Biochemist: The target is the phage gp6-like head-tail connector protein from Clostridium.

Target sequence: MKLNELNLEYVKKYLNVEHNLDDEKIQAHIDAAIKYAELSHGHEKDEDINSNDVLCELAMTIIQDLYDNGRITAT

Starting binder: PSEAERRAKREELVRLFTNLLKAHKAAKEPVPDDEAYFAFKFMQIIVRALTPDELATFKRDMERDFGIPVDEVRTEADMKRYLQELSQ

Folding the sequences together gives this model.
């Protein structure tokens, strides 16, 4: 699974969220996780960030932690 | 997955975290609370994933290269403080 496939619909399925009440919050978490993933990827390699499956797994783990803890992220 | 593949994954986690620390050091800007939280959770993931020998190496490298005493980073606020010192 690639980092650019982390959209709202996919993430809601992963989080087992079947309602729409948190859509704006979840989208903010996705945007923040992508920004953080880009910072972690760095500038040392000419690697496509979307090809790094470890980074995508990390982003998803952080999104779940943000959602489970009720955090508000600014994007 | 083979042990070699699992080890490569653990090494990639450490590499990504190291890049994150380098980015904060280079930016020389205040560290937002959200980024300190992400860094704290990222480090917790690494600490849980590494073998005992890998963890010992990670702790030594973090203090030597970045001034971060991993065992003393107990909260998000601790992480924020060390990241802000790093970005000075």
């Amino acid at each position: 699974m690639k980092l650019n496939e982390l959209n709202l619909e996919y993430v809601k399925k992963y989080l087992n969220v079947e309602h729409n009440l948190d859509d704006e919050k979840i989208q903010a978490h996705i945007d923040a996780a992508i920004k953080y993933a880009e910072l972690s990827h760095g500038h040392e390699k000419d690697e496509d960030i979307n090809s790094n499956d470890v980074l995508c797994e990390l982003a998803m783990t952080i999104i779940q932690d943000l959602y489970d803890n009720g955090r508000i992220t600014a994007t | 997955p083979s042990e070699a593949e699992r080890r490569a994954k653990r090494e990639e986690l450490v590499r990504l975290f190291t890049n994150l620390l380098k980015a904060h050091k280079a930016a020389k800007e205040p560290v937002p609370d959200d980024e300190a939280y992400f860094a704290f959770k990222f480090m917790q993931i690494i600490v849980r994933a590494l073998t005992p020998d890998e963890l010992a190496t990670f702790k030594r490298d973090m203090e030597r290269d970045f001034g971060i005493p991993v065992d003393e980073v107990r909260t998000e606020a601790d992480m924020k403080r060390y990241l802000q010192e790093l970005s000075q």

Structural biologist: Every complex here is a model, and every binding outcome is predicted rather than measured.

Biochemist: The first round makes H24V and E35M in the binder. His24, in helix 1, has no steady contact, while Glu35, in helix 2, lies against target Leu39. Is this an upgrade?

Structural biologist: Yes, a predicted upgrade, and it becomes the baseline. Met35 rests on target Tyr36, and Val24 makes no steady contact. An uncharged side chain plausibly suits this hydrophobic patch, though the substitutions aren't separated.

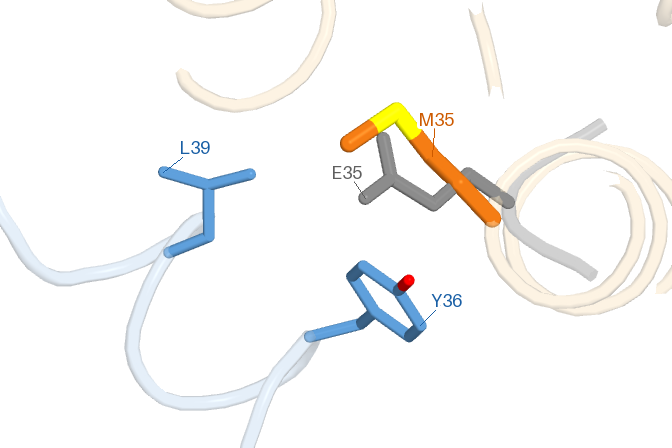
E35M beside target Tyr36 and Leu39, with the old side chain gray, the new one orange and target residues blue. These views use one predicted model apiece and draw its polar contacts as dashes; the text follows the consensus of the predictions, so the two can differ.

Biochemist: Next come K9W and L13I in helix 1. Both original residues touch target Val54, and Lys9 forms a salt bridge with target Glu57. I need something at least as good as the baseline. Does this qualify?

Structural biologist: No, it's predicted to fall short. Trp9 keeps Val54 and hydrogen-bonds to Glu57, but Ile13 only grazes Val54. Branching nearer the backbone may loosen that packing.

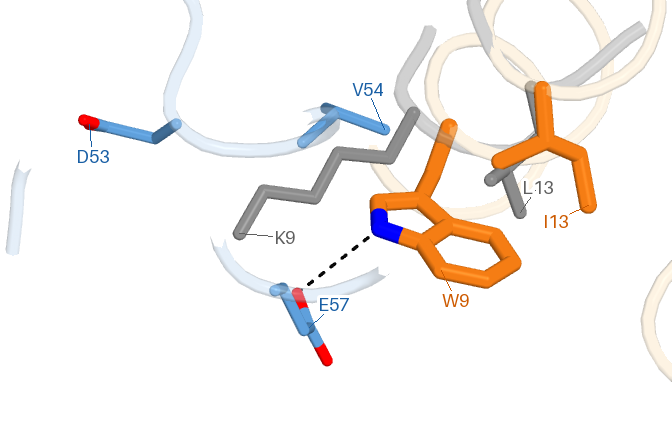
K9W and L13I near target Asp53, Val54 and Glu57.

Biochemist: Are R15K and F38M deleterious? Arg15 just brushes target Asn52, while Phe38, in helix 2, nestles among target Ala33, Tyr36, Ala37 and Ile62.

Structural biologist: Yes, severely so in the prediction. Lys15 gains salt bridges to target Glu44 and Glu47, but Met38 loses Ala37. A flexible chain probably fills that pocket less well than a flat ring.

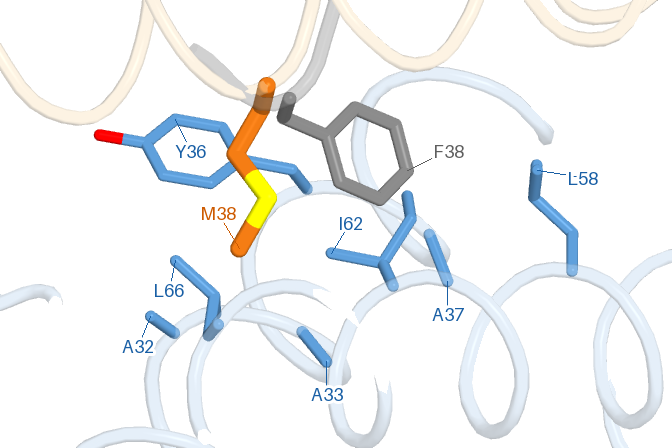
F38M among target Ala33, Tyr36, Ala37 and Ile62.

Biochemist: Do K22I, P32W and F42Y make the binder less sticky? Lys22 has no steady partner, loop residue Pro32 skims target Tyr36, and Phe42 sits on target Leu58.

Structural biologist: Yes, it's predicted to be far less sticky. Ile22 and Trp32 make no lasting contact, and Tyr42 stays on Leu58. Its hydroxyl may be unwelcome there, but binder Ala23, Tyr37 and Lys41 also lose contacts.

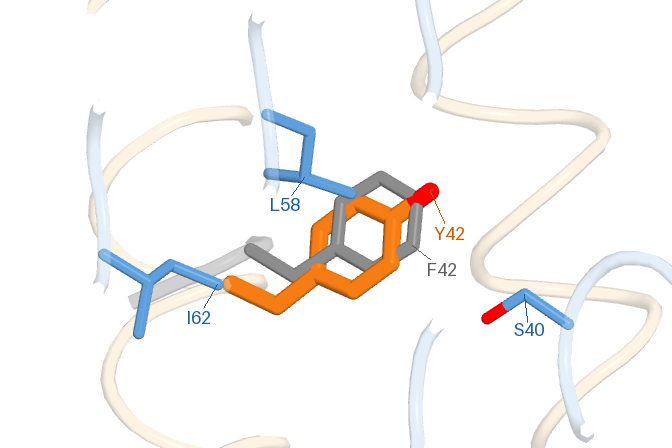
F42Y near target Ser40, Leu58 and Ile62.

Biochemist: Will R15K, M35W and K41R strengthen engagement? Arg15 grazes target Asn52, Met35 touches target Tyr36, and Lys41, in helix 2, lies along target Ile62 and Asp65, pairing with the latter's charge.

Structural biologist: No, predicted engagement is much weaker. No reliable complex emerges, so I can't read new contacts. The bulkier tryptophan or arginine might crowd the interface.

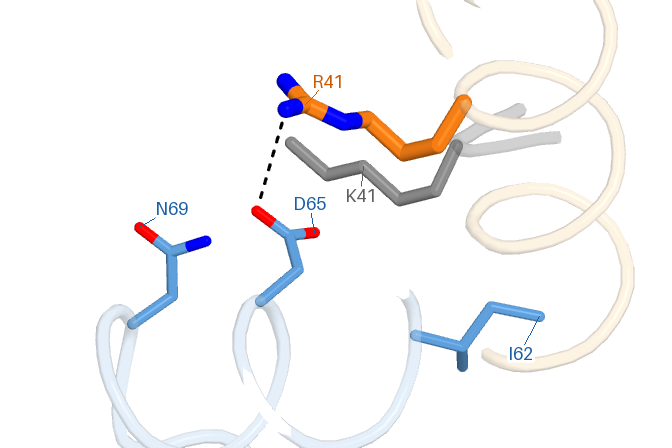
K41R near target Ile62, Asp65 and Asn69.

Biochemist: Do A23S and F38L improve complementarity? Ala23, in helix 1, touches target Leu39, and Phe38 fills the pocket between target Tyr36 and Ile62.

Structural biologist: No, predicted binding worsens sharply, and the binder's placement is uncertain. Leucine may be hydrophobic enough yet poorly shaped for the pocket, while serine puts a hydroxyl beside Leu39.

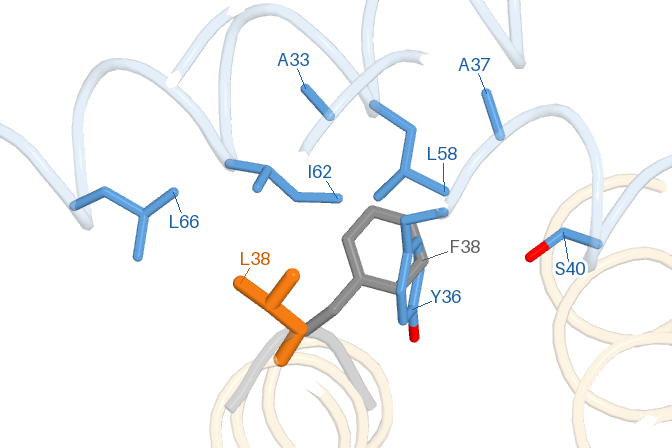
F38L among target Ala33, Tyr36, Ala37 and Ile62.

Biochemist: Are E12R, A23I and F38A an upgrade? Glu12 hydrogen-bonds to target Asn52, touches target Val54 and sits near the like charge of target Glu47. Ala23 meets target Leu39, and Phe38 occupies its pocket.

Structural biologist: No, a large predicted downgrade, without a dependable arrangement. Alanine would leave the pocket mostly empty, which could outweigh any relief of charge repulsion.

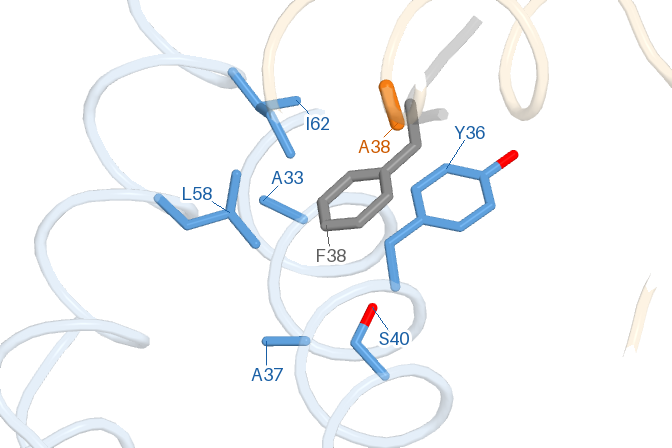
F38A with target Ala33, Tyr36, Ala37 and Ile62.

Biochemist: Now E12Y, L16F and L20P, all in helix 1. Glu12 bonds to target Asn52, Leu16 touches target Ser40, Val54 and Leu55, and Leu20 covers target Leu39 and Ser40. Does this at least match the baseline?

Structural biologist: No, it falls far short in the prediction. Tyr12 loses the Asn52 bond, Phe16 reaches target Ala37 and Leu58, and Pro20 adds target Tyr36. The binder shifts, and its Lys9 and Leu13 leave Val54. Proline, lacking a backbone NH, may distort the helix.

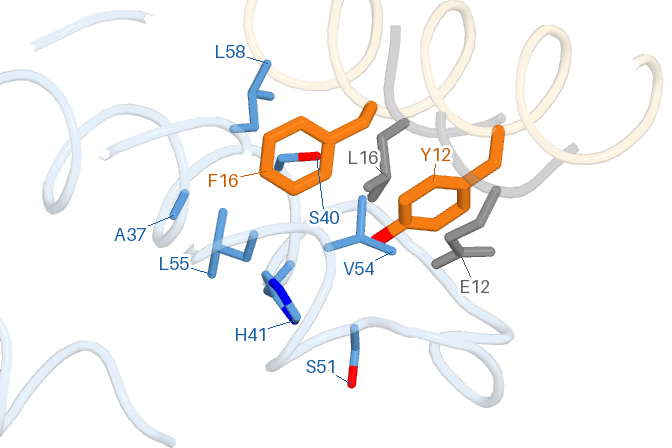
L16F and E12Y near target Ser40, Val54, Leu55 and Leu58.

Biochemist: Are K9Y, L16V and D34S deleterious? Lys9 meets target Val54 and Glu57, and Leu16 meets target Ser40, Val54 and Leu55. Asp34, in helix 2, salt-bridges to target Lys35 and hydrogen-bonds to target Tyr36.

Structural biologist: Yes, strongly by prediction, and the model settles on no clear binding mode. Valine may lack leucine's reach, and serine cannot supply aspartate's charge.

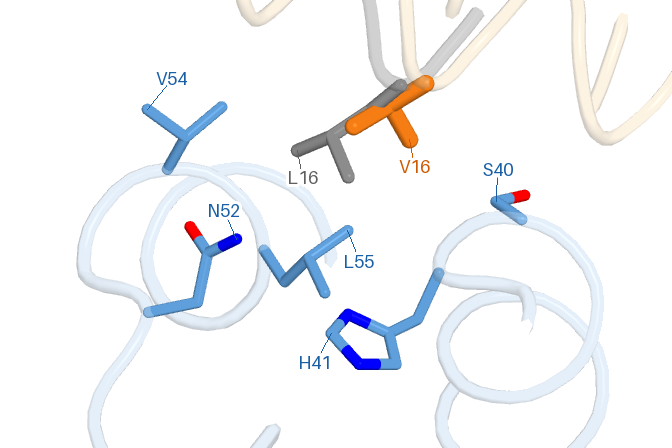
L16V near target Ser40, Val54 and Leu55.

Biochemist: Do N19Q, Y37Q and F38Y reduce stickiness? Asn19 hydrogen-bonds to the backbone of target Ser40, Tyr37 bonds to target Asp65 and touches target Leu66, and Phe38 sits in its pocket.

Structural biologist: Yes, predicted stickiness drops greatly, with no trustworthy complex. Tyrosine could bury an unpaired hydroxyl, and glutamine may overshoot Ser40. Every replacement of Phe38 has fared badly, though always alongside other substitutions.

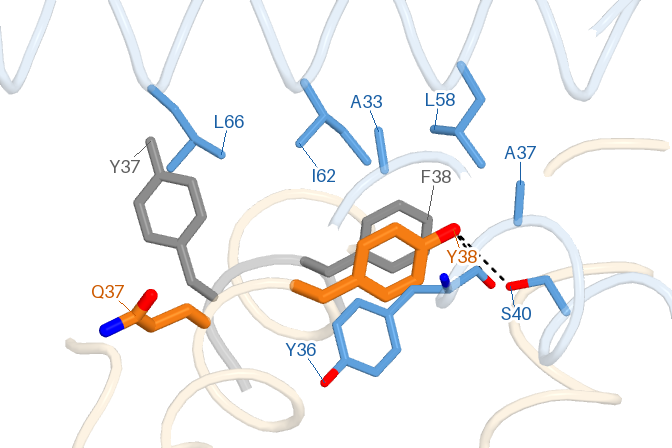
F38Y and Y37Q near target Tyr36, Ile62 and Leu66.

Biochemist: Will L16N and P32R let it engage more strongly? Leu16 lies on target Ser40, Val54 and Leu55, and Pro32 hardly reaches target Tyr36.

Structural biologist: No, less strongly, as modelled. Asn16 hydrogen-bonds to target Asn52 and the Ser40 backbone but loses Val54, while Arg32 bonds to Tyr36. The new bonds probably don't repay the loss of leucine's hydrophobic surface.

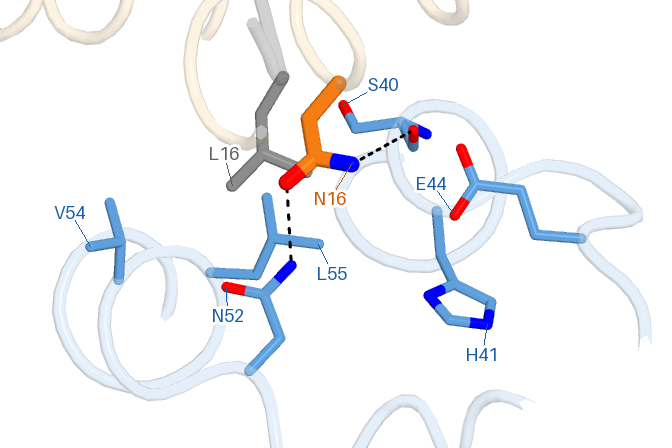
L16N near target Ser40, Asn52, Val54 and Leu55.

Biochemist: Do D34S, M35K and I45D improve the fit of helix 2? Asp34 holds target Lys35 and Tyr36, Met35 also touches Tyr36, and Ile45 rests on target Thr61.

Structural biologist: No, predicted binding is much worse, and the docking is unresolved. Removing the acid and adding a lysine near target Lys35 could create repulsion, while Asp45 puts charge where a hydrophobic side chain packed.

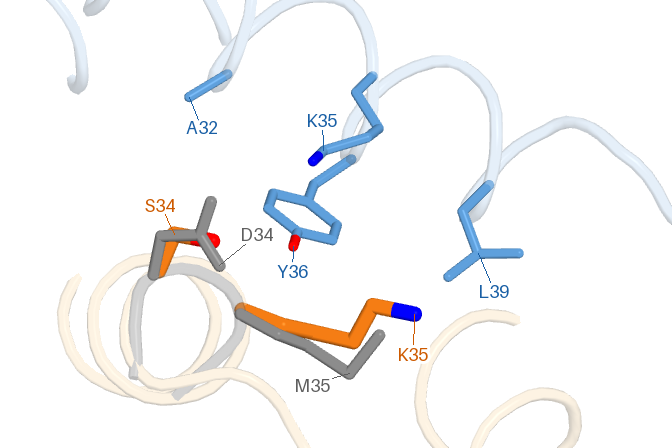
D34S and M35K, overlaid on the baseline's pose, near target Ala32, Lys35, Tyr36 and Leu39.

Biochemist: Are K9N, P32T and K41I an upgrade? Lys9 pairs with target Glu57 beside Val54, Pro32 skims target Tyr36, and Lys41 pairs with target Asp65 beside Ile62.

Structural biologist: No, a steep predicted downgrade. Asn9 and Ile41 keep their packing without the salt bridges. Thr32 hydrogen-bonds to Tyr36, while binder Asp34 loses its bond there. Replacing proline may unsettle the loop, but the contacts don't establish a cause.

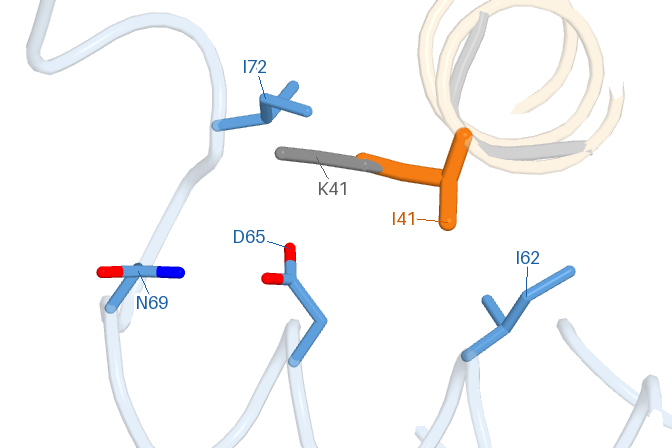
K41I near target Ile62, Asp65, Asn69 and Ile72.

Biochemist: Take K9R, Y37K and Q84N. Lys9 meets target Val54 and Glu57, Tyr37 meets target Asp65 and Leu66, and Gln84, in helix 4, has no steady contact. Does this reach the baseline's standard?

Structural biologist: Yes, it's predicted to surpass it and becomes the baseline. Arg9 keeps both partners and adds a salt bridge to target Asp53. Lys37 only brushes Leu66, which binder Lys41 now touches, and Asn84 stays uninvolved. The added pairing may help, but it isn't isolated.

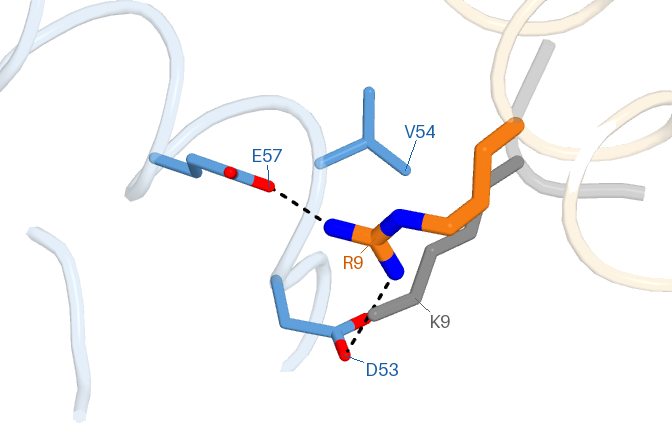
K9R beside target Asp53, Val54 and Glu57.

Biochemist: Are R9D, K41V and E76A deleterious? Arg9 bridges to target Asp53 and Glu57 and touches Val54. Lys41 lies along target Ile62, Asp65 and Leu66, with its salt bridge to Asp65. Glu76, in helix 4, now has no steady partner.

Structural biologist: No, they're predicted to be advantageous, and all carry into the new baseline. Asp9 keeps only Val54, Val41 touches Ile62 and Asp65, and Ala76 makes no steady contact. Binder Phe42 gains Ile62 as Ile45 loses it. The contacts don't clearly explain the gain, but those salt bridges appear dispensable, so their loss is a doubtful explanation for the K9N and K41I round.

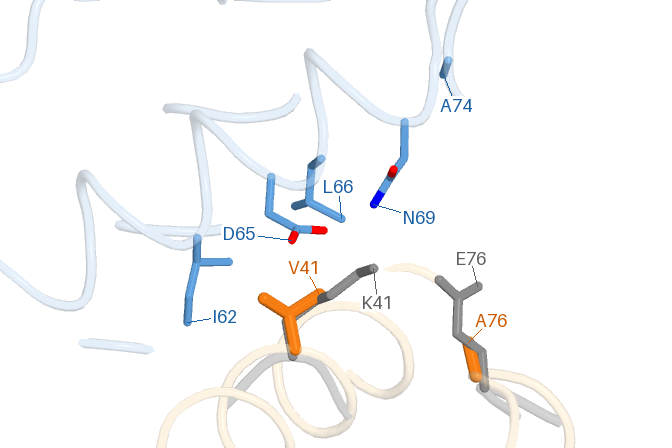
K41V and E76A with target Ile62, Asp65, Leu66 and Ala74.

Biochemist: Do N19I, L20P and F42M make it less sticky? Asn19 bonds to the target Ser40 backbone, Leu20 covers target Leu39 and Ser40, and Phe42 covers target Leu58 and Ile62.

Structural biologist: Yes, much less sticky in the prediction. Ile19 loses the hydrogen bond, while Pro20 and Met42 both add target Tyr36. As in the earlier L20P round, the binder shifts and its positions 9 and 13 leave target Val54, again suggesting a distorted helix.

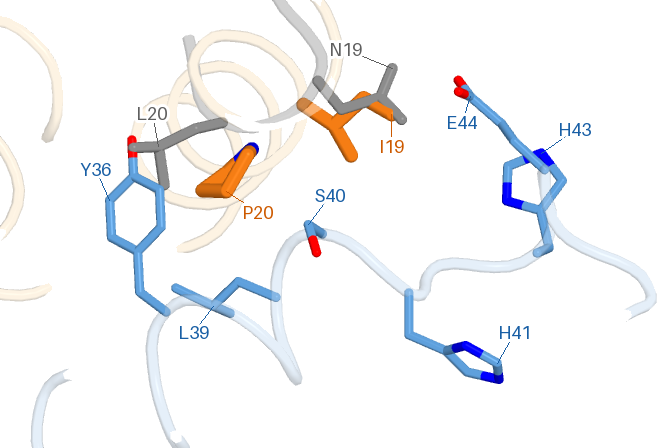
N19I and L20P near target Tyr36, Leu39 and Ser40.

Biochemist: Which design is best overall?

Structural biologist: The one from round fifteen, with K9D, H24V, E35M, Y37K, K41V, E76A and Q84N relative to the start. It's predicted to bind far better than the starting binder, with a confidently modelled interface.

Final binder: PSEAERRADREELVRLFTNLLKAVKAAKEPVPDDMAKFAFVFMQIIVRALTPDELATFKRDMERDFGIPVDEVRTAADMKRYLNELSQ

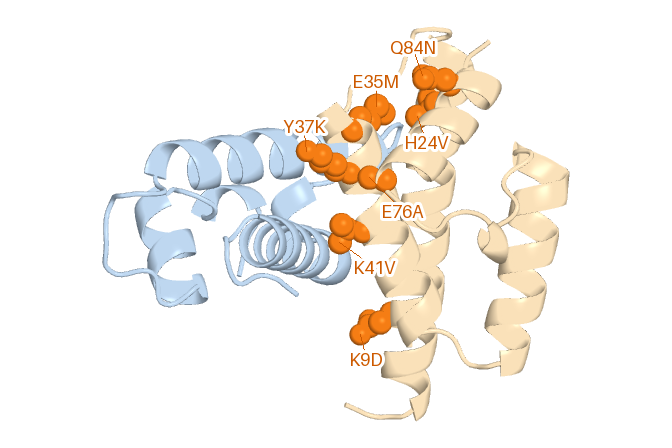
The final complex, with the target pale blue, the binder pale orange and side chains that differ from the start as orange spheres.

Biochemist: So what does this target want?

Structural biologist: The predictions favor hydrophobic packing from binder helices 1 and 2, though substitutions always came in groups, so individual preferences are inferred. Helix 1 uses leucines at 13, 16 and 20 and a small Ala23 against target Leu39, Ser40, Val54, Leu55 and Leu58. Helix 2 uses Phe38 between target Ala33, Tyr36 and Ile62, Met35 on Tyr36, and Val41, Phe42 and Ile45 along target Leu58, Thr61 and Ile62. Binder Glu12, Asn19 and Asp34 supply hydrogen bonds to target Asn52, the Ser40 backbone and Tyr36, respectively.

Binder position 9 accepts either charge, and 37 need not be aromatic. The predictions argue against replacing Phe38, Phe42 or Pro32, shrinking Leu16 or making it polar, putting proline at 20, and trading packing for extra polar contacts.